The target is [Ribosomal protein bS18]-alanine N-acetyltransferase from Actinomycetota, an enzyme that acetylates the N-terminal alanine of a ribosomal protein. The binder is a 66-residue minibinder built from three helices. Both the structures and the binding effects described here are computed estimates, and only experiments could confirm them.

Target sequence: MMAQQVRPMRWWDIESVMAIEEPIFGATAWSAGQFWGELARANRVYVVIDDDEGVAAYAGVLIRPPTGDIQTIAVAPRARRRGMAAAMLDHLLAMAESAGCREVLLEVRADSDDAIALYQSHGFEVIARRSGYYGPGLDALIMRHGGSSREK

Starting design: QSLGLFKGGNDEEIAKMADDMVEISMKEGRTEDAKLYLRDLIEYYKNHDPEKYRIAKMFLAYLEAQ

Here is the predicted structure of the unmutated complex.
Amino acid sequence: MMAQQVRPMRWWDIESVMAIEEPIFGATAWSAGQFWGELARANRVYVVIDDDEGVAAYAGVLIRPPTGDIQTIAVAPRARRRGMAAAMLDHLLAMAESAGCREVLLEVRADSDDAIALYQSHGFEVIARRSGYYGPGLDALIMRHGGSSREK
Amino acid sequence: QSLGLFKGGNDEEIAKMADDMVEISMKEGRTEDAKLYLRDLIEYYKNHDPEKYRIAKMFLAYLEAQ
């Protein structure tokens, strides 16, 4: 995966991001304005990975030390299983840590087994479950990475 | 209505700087400056990058509506 360079998301990437966002998230997809709003705020880090066809993946984190919050992470179907989600996750965790975060949180659908496994392999642990967070019968898991105080 | 940035010399490098200044202006809360850079960029991209031309117009419209 030699072409997996994580780079900053820019305001001109948003149309390509929306082409990935809308099919994946449907009714819960962010708008272009929401992404532009995220880029306009200093306490966020948004990144993309390109492939030969253009923007293939994106992710973002809200940094409010001592806590970071993964806001979104998505990979175009054509680009899956190439380590892009992992690469972006590693990058965002490093950015959050460098900015003073001691933990990073995220919400994920409880039925997203592949995503949960990815997060667990990166040191995230389930810390809570929110019933009906995404709708009736559609629970979220709250997962956390970090915290040196997790020692015995 | 434009900043008059594009005079034929180093237009590609000026466009790269202006791209950055849109984002910097937004992060500093200087939305009116961001709009000025976008208006110049729209004129540049019209004949240099049809995709960025369209996106810049959409983004300017979004900022105007705020």

The starting design was modelled with helices 1 and 3 doing most of the work, and helix 2 adding L38. Its centre lay on the target's W11, which was covered by V22, L38, I55, A56 and F59 of the binder. F59 also reached the target's W36, next to M58 and Y62, and Y62 hydrogen-bonded to the backbone of G33. Around this greasy core sat charged pairs: D20 and E23 with the target's R10, and R54 with its E15. K52 lay against W12, while M26 and K27 lay against A40. D19 made a hydrogen bond to W11 through its own backbone. The binder's E51 sat close to E15, a residue of the same charge.

## Design 1: L38Q and E51R

The binder was altered by L38Q and E51R. Its predicted grip on the target was thereby greatly loosened, and neither swap was kept. L38 had rested on the target's W11 from helix 2, and E51 had faced the like-charged E15 from helix 3. The model gave no reliable placement for the new pair, so their contacts are unknown. Polar Q38 was probably a poorer partner for W11 than leucine, although the two swaps cannot be judged separately here.

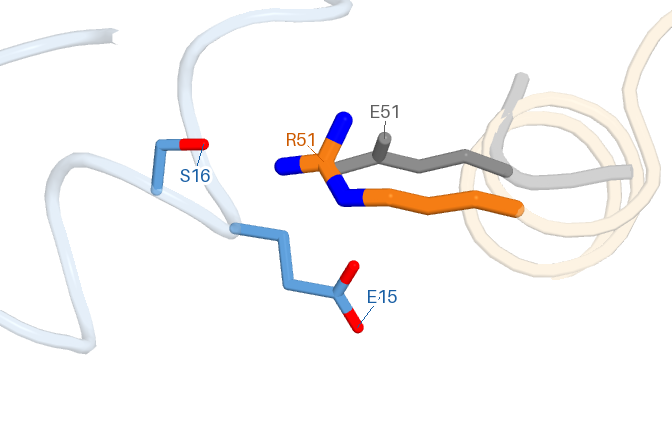
Close-up of E51R laid onto the earlier design's pose, with the old side chain in gray, the new one in orange and the target's E15 and S16 in blue. Throughout, dashed lines are the polar contacts of just the one model drawn; the text goes by what most predictions agree on, which may be fewer bonds.

## Design 2: K52W and R54F

With K52W and R54F applied to the binder, binding was predicted to go down, and by a wide margin. The best design so far stayed as it was. Both residues sit on helix 3, where K52 had lain along the target's W12 and R54 had formed a salt bridge with its E15. No trustworthy pose came out for the variant. F54 has no charge to offer E15, which may have contributed, but the share of each swap is unknown.

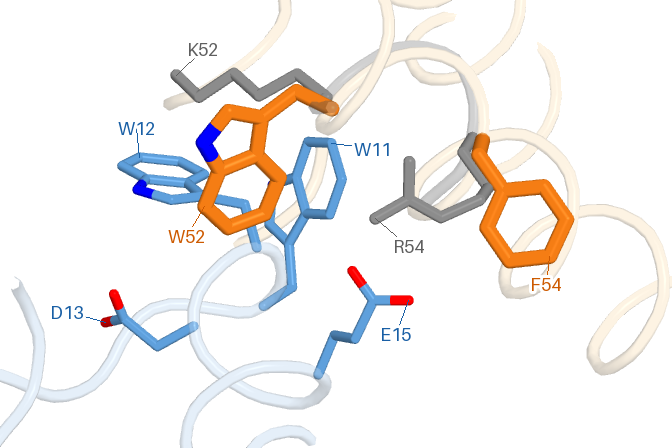
Close-up of K52W and R54F laid onto the earlier design's pose, with the target's W11, W12, D13 and E15.

## Design 3: K27Y and L41F

Carrying K27Y and L41F, the binder was probably a far weaker binder than the best design so far, and it was set aside. K27, on helix 1, had rested against the target's A40, while L41, on helix 2, had only grazed W11. The model could not place either new side chain with confidence. Both swaps brought in a bulky ring, which may have been hard to fit, but nothing here shows which one did the harm.

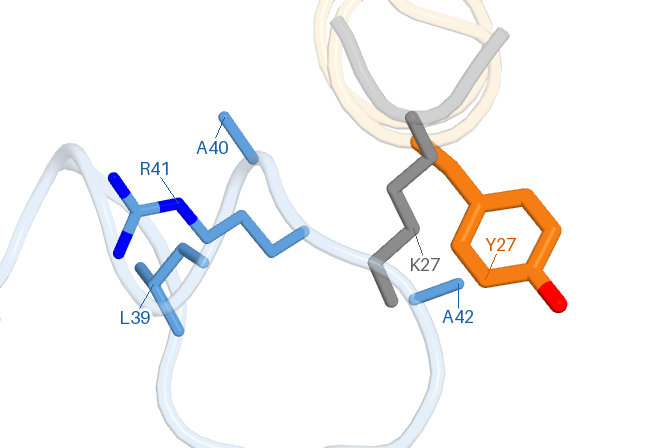
Close-up of K27Y, with the target's L39, A40, R41 and A42.

## Design 4: A56W

In comparison to the best design so far, the binder carrying A56W showed a large predicted loss of affinity for the target. Alanine was retained. A56 sits on helix 3, and its small side chain had lain directly against the target's W11. The tryptophan was not placed dependably, so any new contacts are uncertain. The likeliest reason is size, as a spot filled by alanine probably had little room for the largest side chain of all.

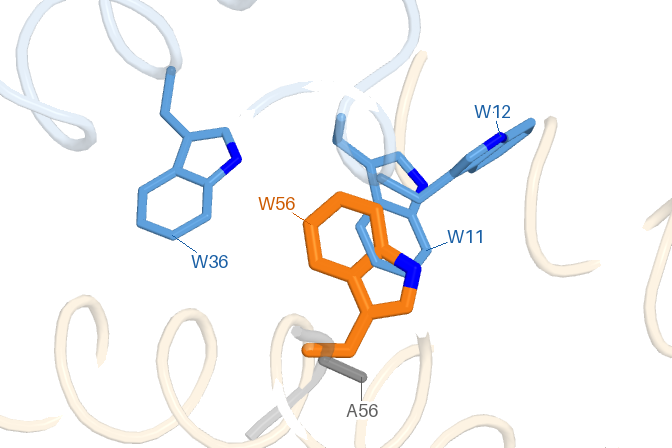
Close-up of A56W laid onto the earlier design's pose, with the target's W11, W12 and W36.

## Design 5: L38F

The binder was altered by L38F. Its grip on the target was thereby much loosened, according to the prediction, so L38 remained. This leucine on helix 2 had covered part of the target's W11, and the model offered no dependable position for its replacement. Phenylalanine is also hydrophobic, so a loss of greasy character is an unlikely explanation. The larger, flat ring may simply have suited the space less well than leucine.

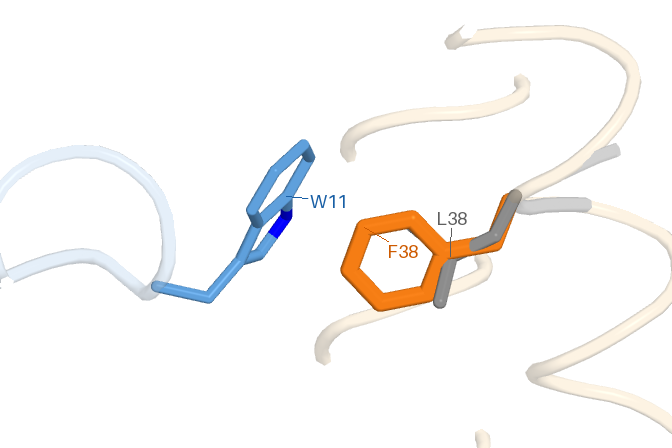
Close-up of L38F laid onto the earlier design's pose, with the target's W11.

## Design 6: F59Y

With F59Y applied to the binder, binding was predicted to go up, and by a large step. Y59 was carried forward into the best design so far. Residue 59 is on helix 3, between the target's W11 and W36. Phenylalanine had touched both tryptophans, and tyrosine touched the same two. The ring was kept and a polar hydroxyl was added, but no new contact was listed for it, so the contacts do not explain the size of the gain.

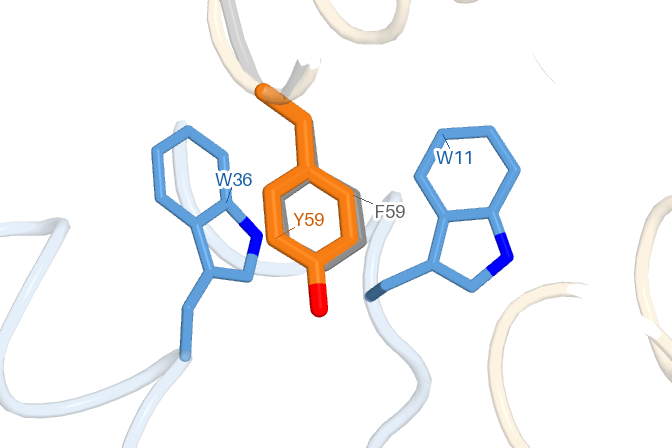
Close-up of F59Y, with the target's W11 and W36.

## Design 7: E23D

Carrying E23D, the binder was probably no different a binder from the best design so far, which therefore kept E23. On helix 1, E23 had formed a salt bridge with the target's R10. D23 preserved that bridge, hydrogen-bonded to the backbone of W11 and rested against W11 as well. K27 also gained hydrogen bonds to the backbone of L39 and R41. The unchanged charge fits the flat result, though the extra contacts might have suggested a gain.

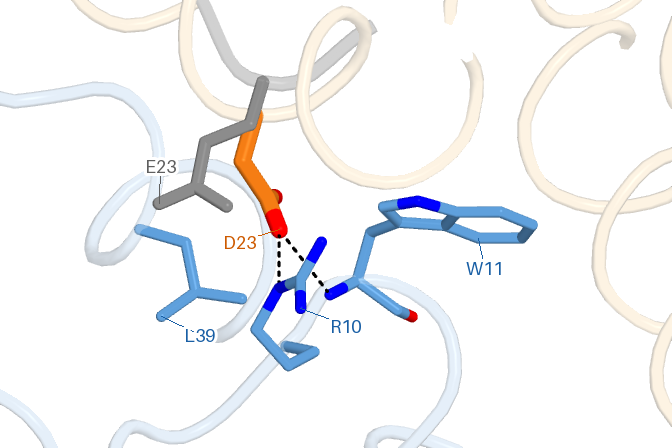
Close-up of E23D, with the target's R10, W11 and L39.

## Design 8: E23D and E51Q

In comparison to the best design so far, the binder carrying E23D and E51Q showed a predicted gain in affinity for the target, and both swaps were carried forward. D23 again paired with R10, hydrogen-bonded to the backbone of W11 and touched W11, while K27 hydrogen-bonded to the backbone of L39. On helix 3, E51 had crowded the like-charged E15, whereas neutral Q51 made only light contact with E15 and S16. Since E23D alone had been flat, the gain seems to depend on E51Q, probably through relief of that repulsion.

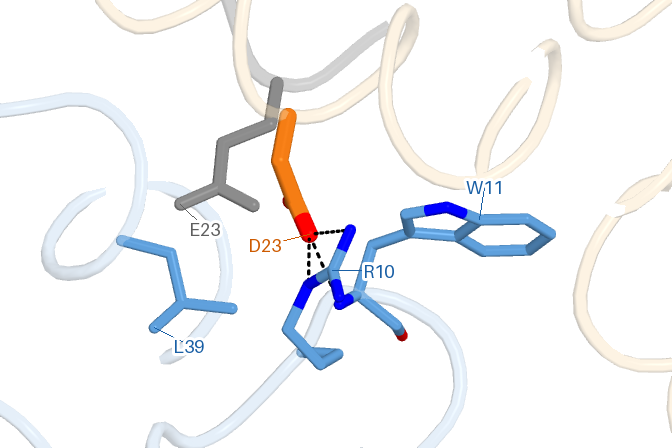
Close-up of E23D, with the target's R10, W11 and L39.

## Design 9: Y59M

The binder was altered by Y59M. Its predicted grip on the target was thereby greatly loosened, and Y59 stayed. The tyrosine had bridged the target's W11 and W36 from helix 3. No dependable pose was found for methionine, so its contacts cannot be compared. Methionine is hydrophobic too, which suggests that greasiness alone did not satisfy this position, but the contacts give no firmer reason.

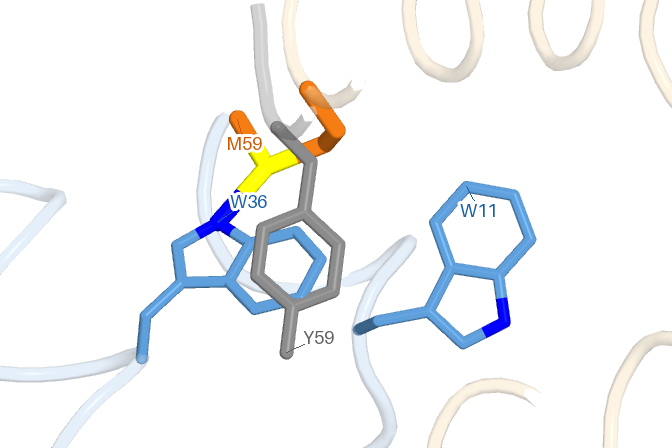
Close-up of Y59M, with the target's W11 and W36.

## Design 10: K52D

With K52D applied to the binder, binding was predicted to go down sharply. K52 was kept. This lysine on helix 3 had lain against the target's W12, and the model found no convincing placement for the aspartate. Aspartate is shorter and carries the opposite charge, so it probably offered W12 much less cover than the long lysine side chain.

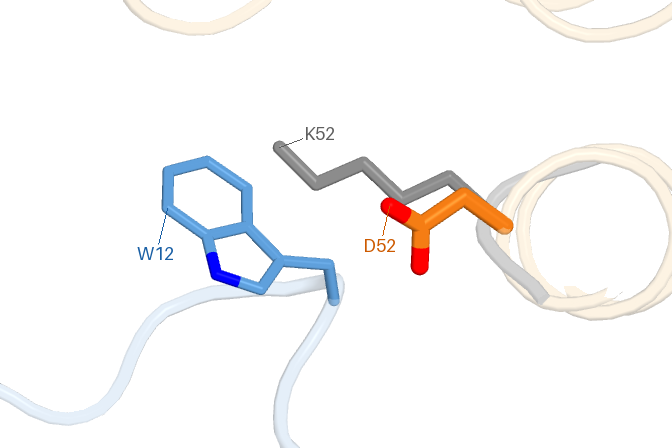
Close-up of K52D laid onto the earlier design's pose, with the target's W12.

## Design 11: I55V

Carrying I55V, the binder was probably a stronger binder than the best design so far, and V55 was carried forward. Residue 55 sits in the middle of helix 3, against the target's W11, W12 and E15. Valine, slightly smaller but still hydrophobic, touched all three as isoleucine had. Elsewhere, Q51 now formed a hydrogen bond with S16. That added bond may account for some of the improvement, as the contacts of residue 55 itself did not change.

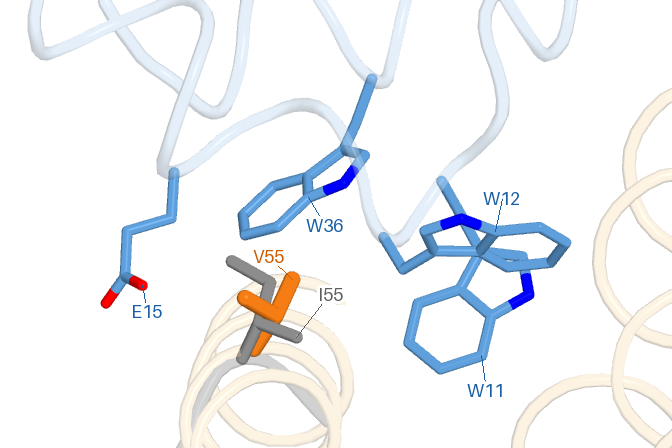
Close-up of I55V, with the target's W11, W12, E15 and W36.

## Design 12: Y62V

In comparison to the best design so far, the binder carrying Y62V showed a predicted loss of affinity for the target, so the tyrosine remained. Near the end of helix 3, Y62 had hydrogen-bonded to the backbone of the target's G33 and lain against both G33 and W36. V62 touched only W36. Valine is smaller and its side chain cannot hydrogen-bond, so the loss of contact with G33 is a plausible cause.

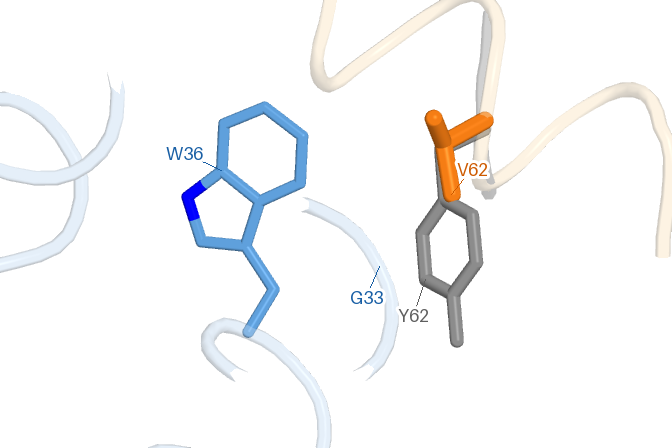
Close-up of Y62V, with the target's G33 and W36.

## Design 13: D23M

The binder was altered by D23M. Its grip on the target was thereby kept about as it was, by the model's estimate, and D23 stayed. The swap gave up the salt bridge with R10 and the hydrogen bond to the backbone of W11. In return, M23 lay against W11, L39 and A40. Y62 also lost its hydrogen bond to the backbone of G33. New hydrophobic contact probably made up for the lost polar ones.

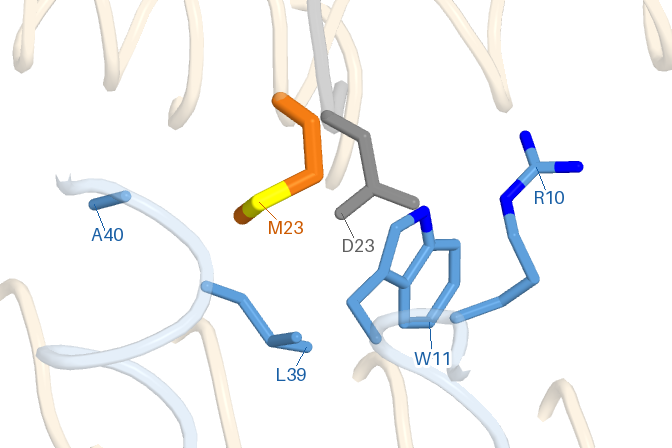
Close-up of D23M, with the target's R10, W11, L39 and A40.

## Design 14: Y59F

With Y59F applied to the binder, binding was predicted to stay roughly flat, and Y59 was retained. Phenylalanine touched the target's W11 and W36 just as tyrosine had. Two hydrogen bonds disappeared elsewhere, from D23 to the backbone of W11 and from Y62 to the backbone of G33. The preserved ring probably explains the small effect. It also leaves the large gain from F59Y in the earlier background harder to account for.

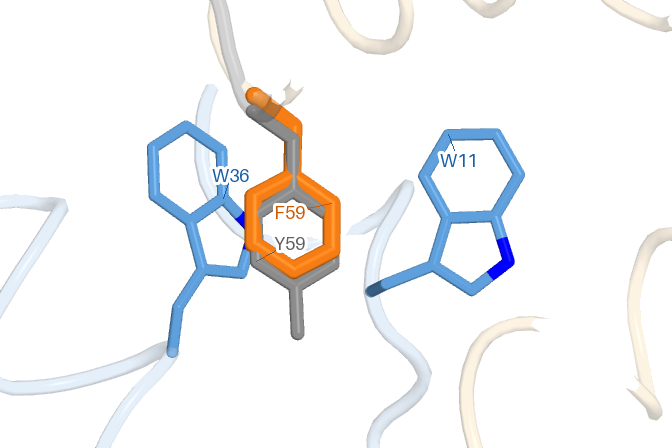
Close-up of Y59F, with the target's W11 and W36.

## Design 15: D23W

Carrying D23W, the binder was probably a far weaker binder than the best design so far, and the swap was dropped. W23 lost the salt bridge with R10 and the hydrogen bond to the backbone of W11, and merely grazed W11 and L39. The disturbance spread: D20 lost its salt bridge with R10, M26 its contact with A40, and Q51 its bond to S16, though Q51 gained one to the backbone of W12. Tryptophan was probably too bulky here, where methionine had fitted.

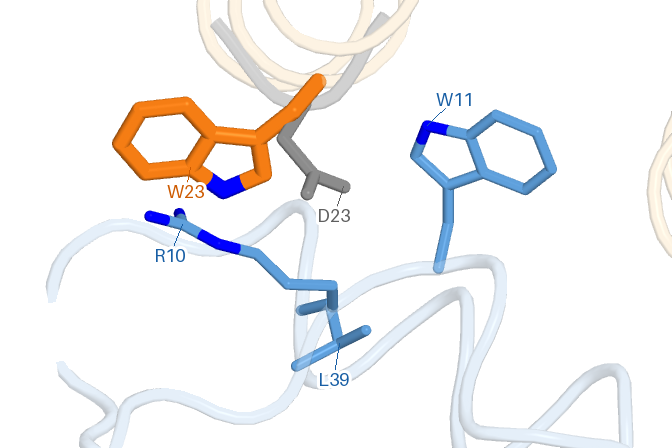
Close-up of D23W, with the target's R10, W11 and L39.

## Design 16: Y59V

In comparison to the best design so far, the binder carrying Y59V showed a large predicted loss of affinity for the target. Y59 was left in place. It had spanned the target's W11 and W36, and the model did not position the valine reliably. Valine is much smaller than tyrosine, so it probably could not cover both tryptophans.

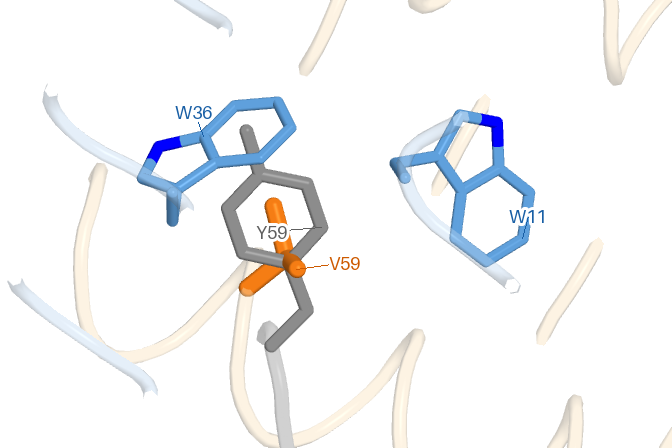
Close-up of Y59V, with the target's W11 and W36.

## Design 17: M26V and Y59L

The binder was altered by M26V and Y59L. Its predicted grip on the target was thereby loosened, and neither swap was adopted. On helix 1, V26 still touched the target's A40, as M26 had. On helix 3, L59 still touched W11 and W36, as Y59 had. The listed contacts therefore do not explain the drop, and this pair alone does not show which swap caused it.

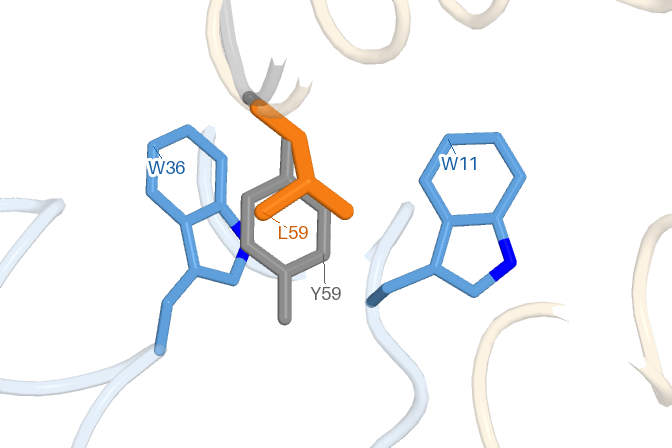
Close-up of Y59L, with the target's W11 and W36.

## Design 18: Y59L

With Y59L applied to the binder, binding was predicted to stay about flat, and Y59 was kept. L59 again lay against the target's W11 and W36, and M26 gained contact with W36. Leucine is hydrophobic and larger than valine, which may be enough to cover the two tryptophans. The result also suggests that M26V was behind the loss seen when the two swaps were combined.

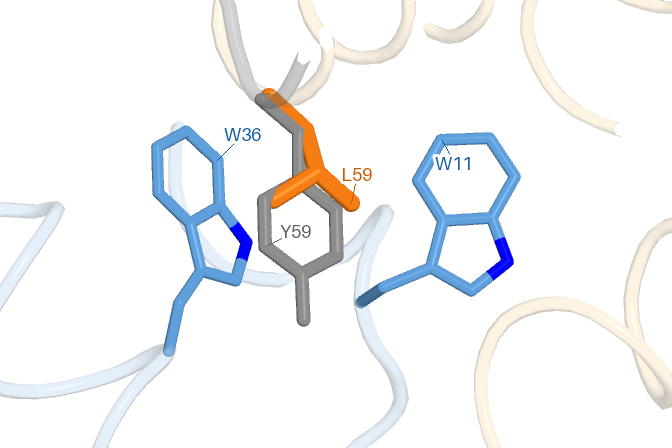
Close-up of Y59L, with the target's W11 and W36.

## The best design overall

The best design was the one reached with I55V. It carried E23D, E51Q, I55V and F59Y relative to the start, and was predicted to bind far better than the starting design.

Final design: QSLGLFKGGNDEEIAKMADDMVDISMKEGRTEDAKLYLRDLIEYYKNHDPQKYRVAKMYLAYLEAQ

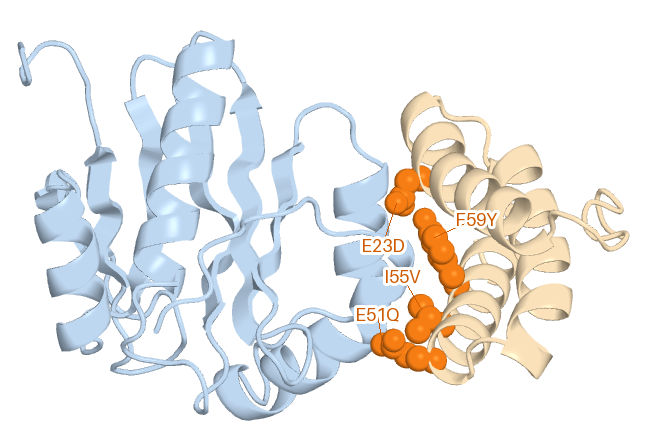
The whole final complex, with the target in pale blue, the binder in pale orange and the side chains that differ from the start as orange spheres.

## What this target wants from a binder

The predictions favored a closely fitted hydrophobic patch over the target's W11 and W36, edged with well-placed polar and charged groups. At position 59, tyrosine, phenylalanine and leucine ranked about alike in the later background, while valine and methionine did far worse. A side chain that covers both tryptophans seems to be needed, but it need not be aromatic, and methionine's failure remains unexplained. Position 55 suited a mid-sized hydrophobic residue, with valine ahead of isoleucine. Position 38 favored leucine over phenylalanine, and position 56 favored small alanine over tryptophan. M26 looked better than valine, judging by two designs taken together.

At the edges, K52 was favored over aspartate beside W12. Y62 was favored over valine near G33 and W36, though losing its hydrogen bond did not always bring a worse ranking. Position 23 accepted glutamate, aspartate or methionine, but not tryptophan, so the salt bridge with R10 appeared useful rather than essential there. At position 51, neutral glutamine seemed to suit the surroundings of E15 and S16 better than glutamate.

Keeping R54 opposite E15 and K27 beside A40 is sensible but less certain, because both were changed only alongside another residue. The main things to avoid are oversized rings in tight places, side chains too small to cover the tryptophans, and negative charge facing E15.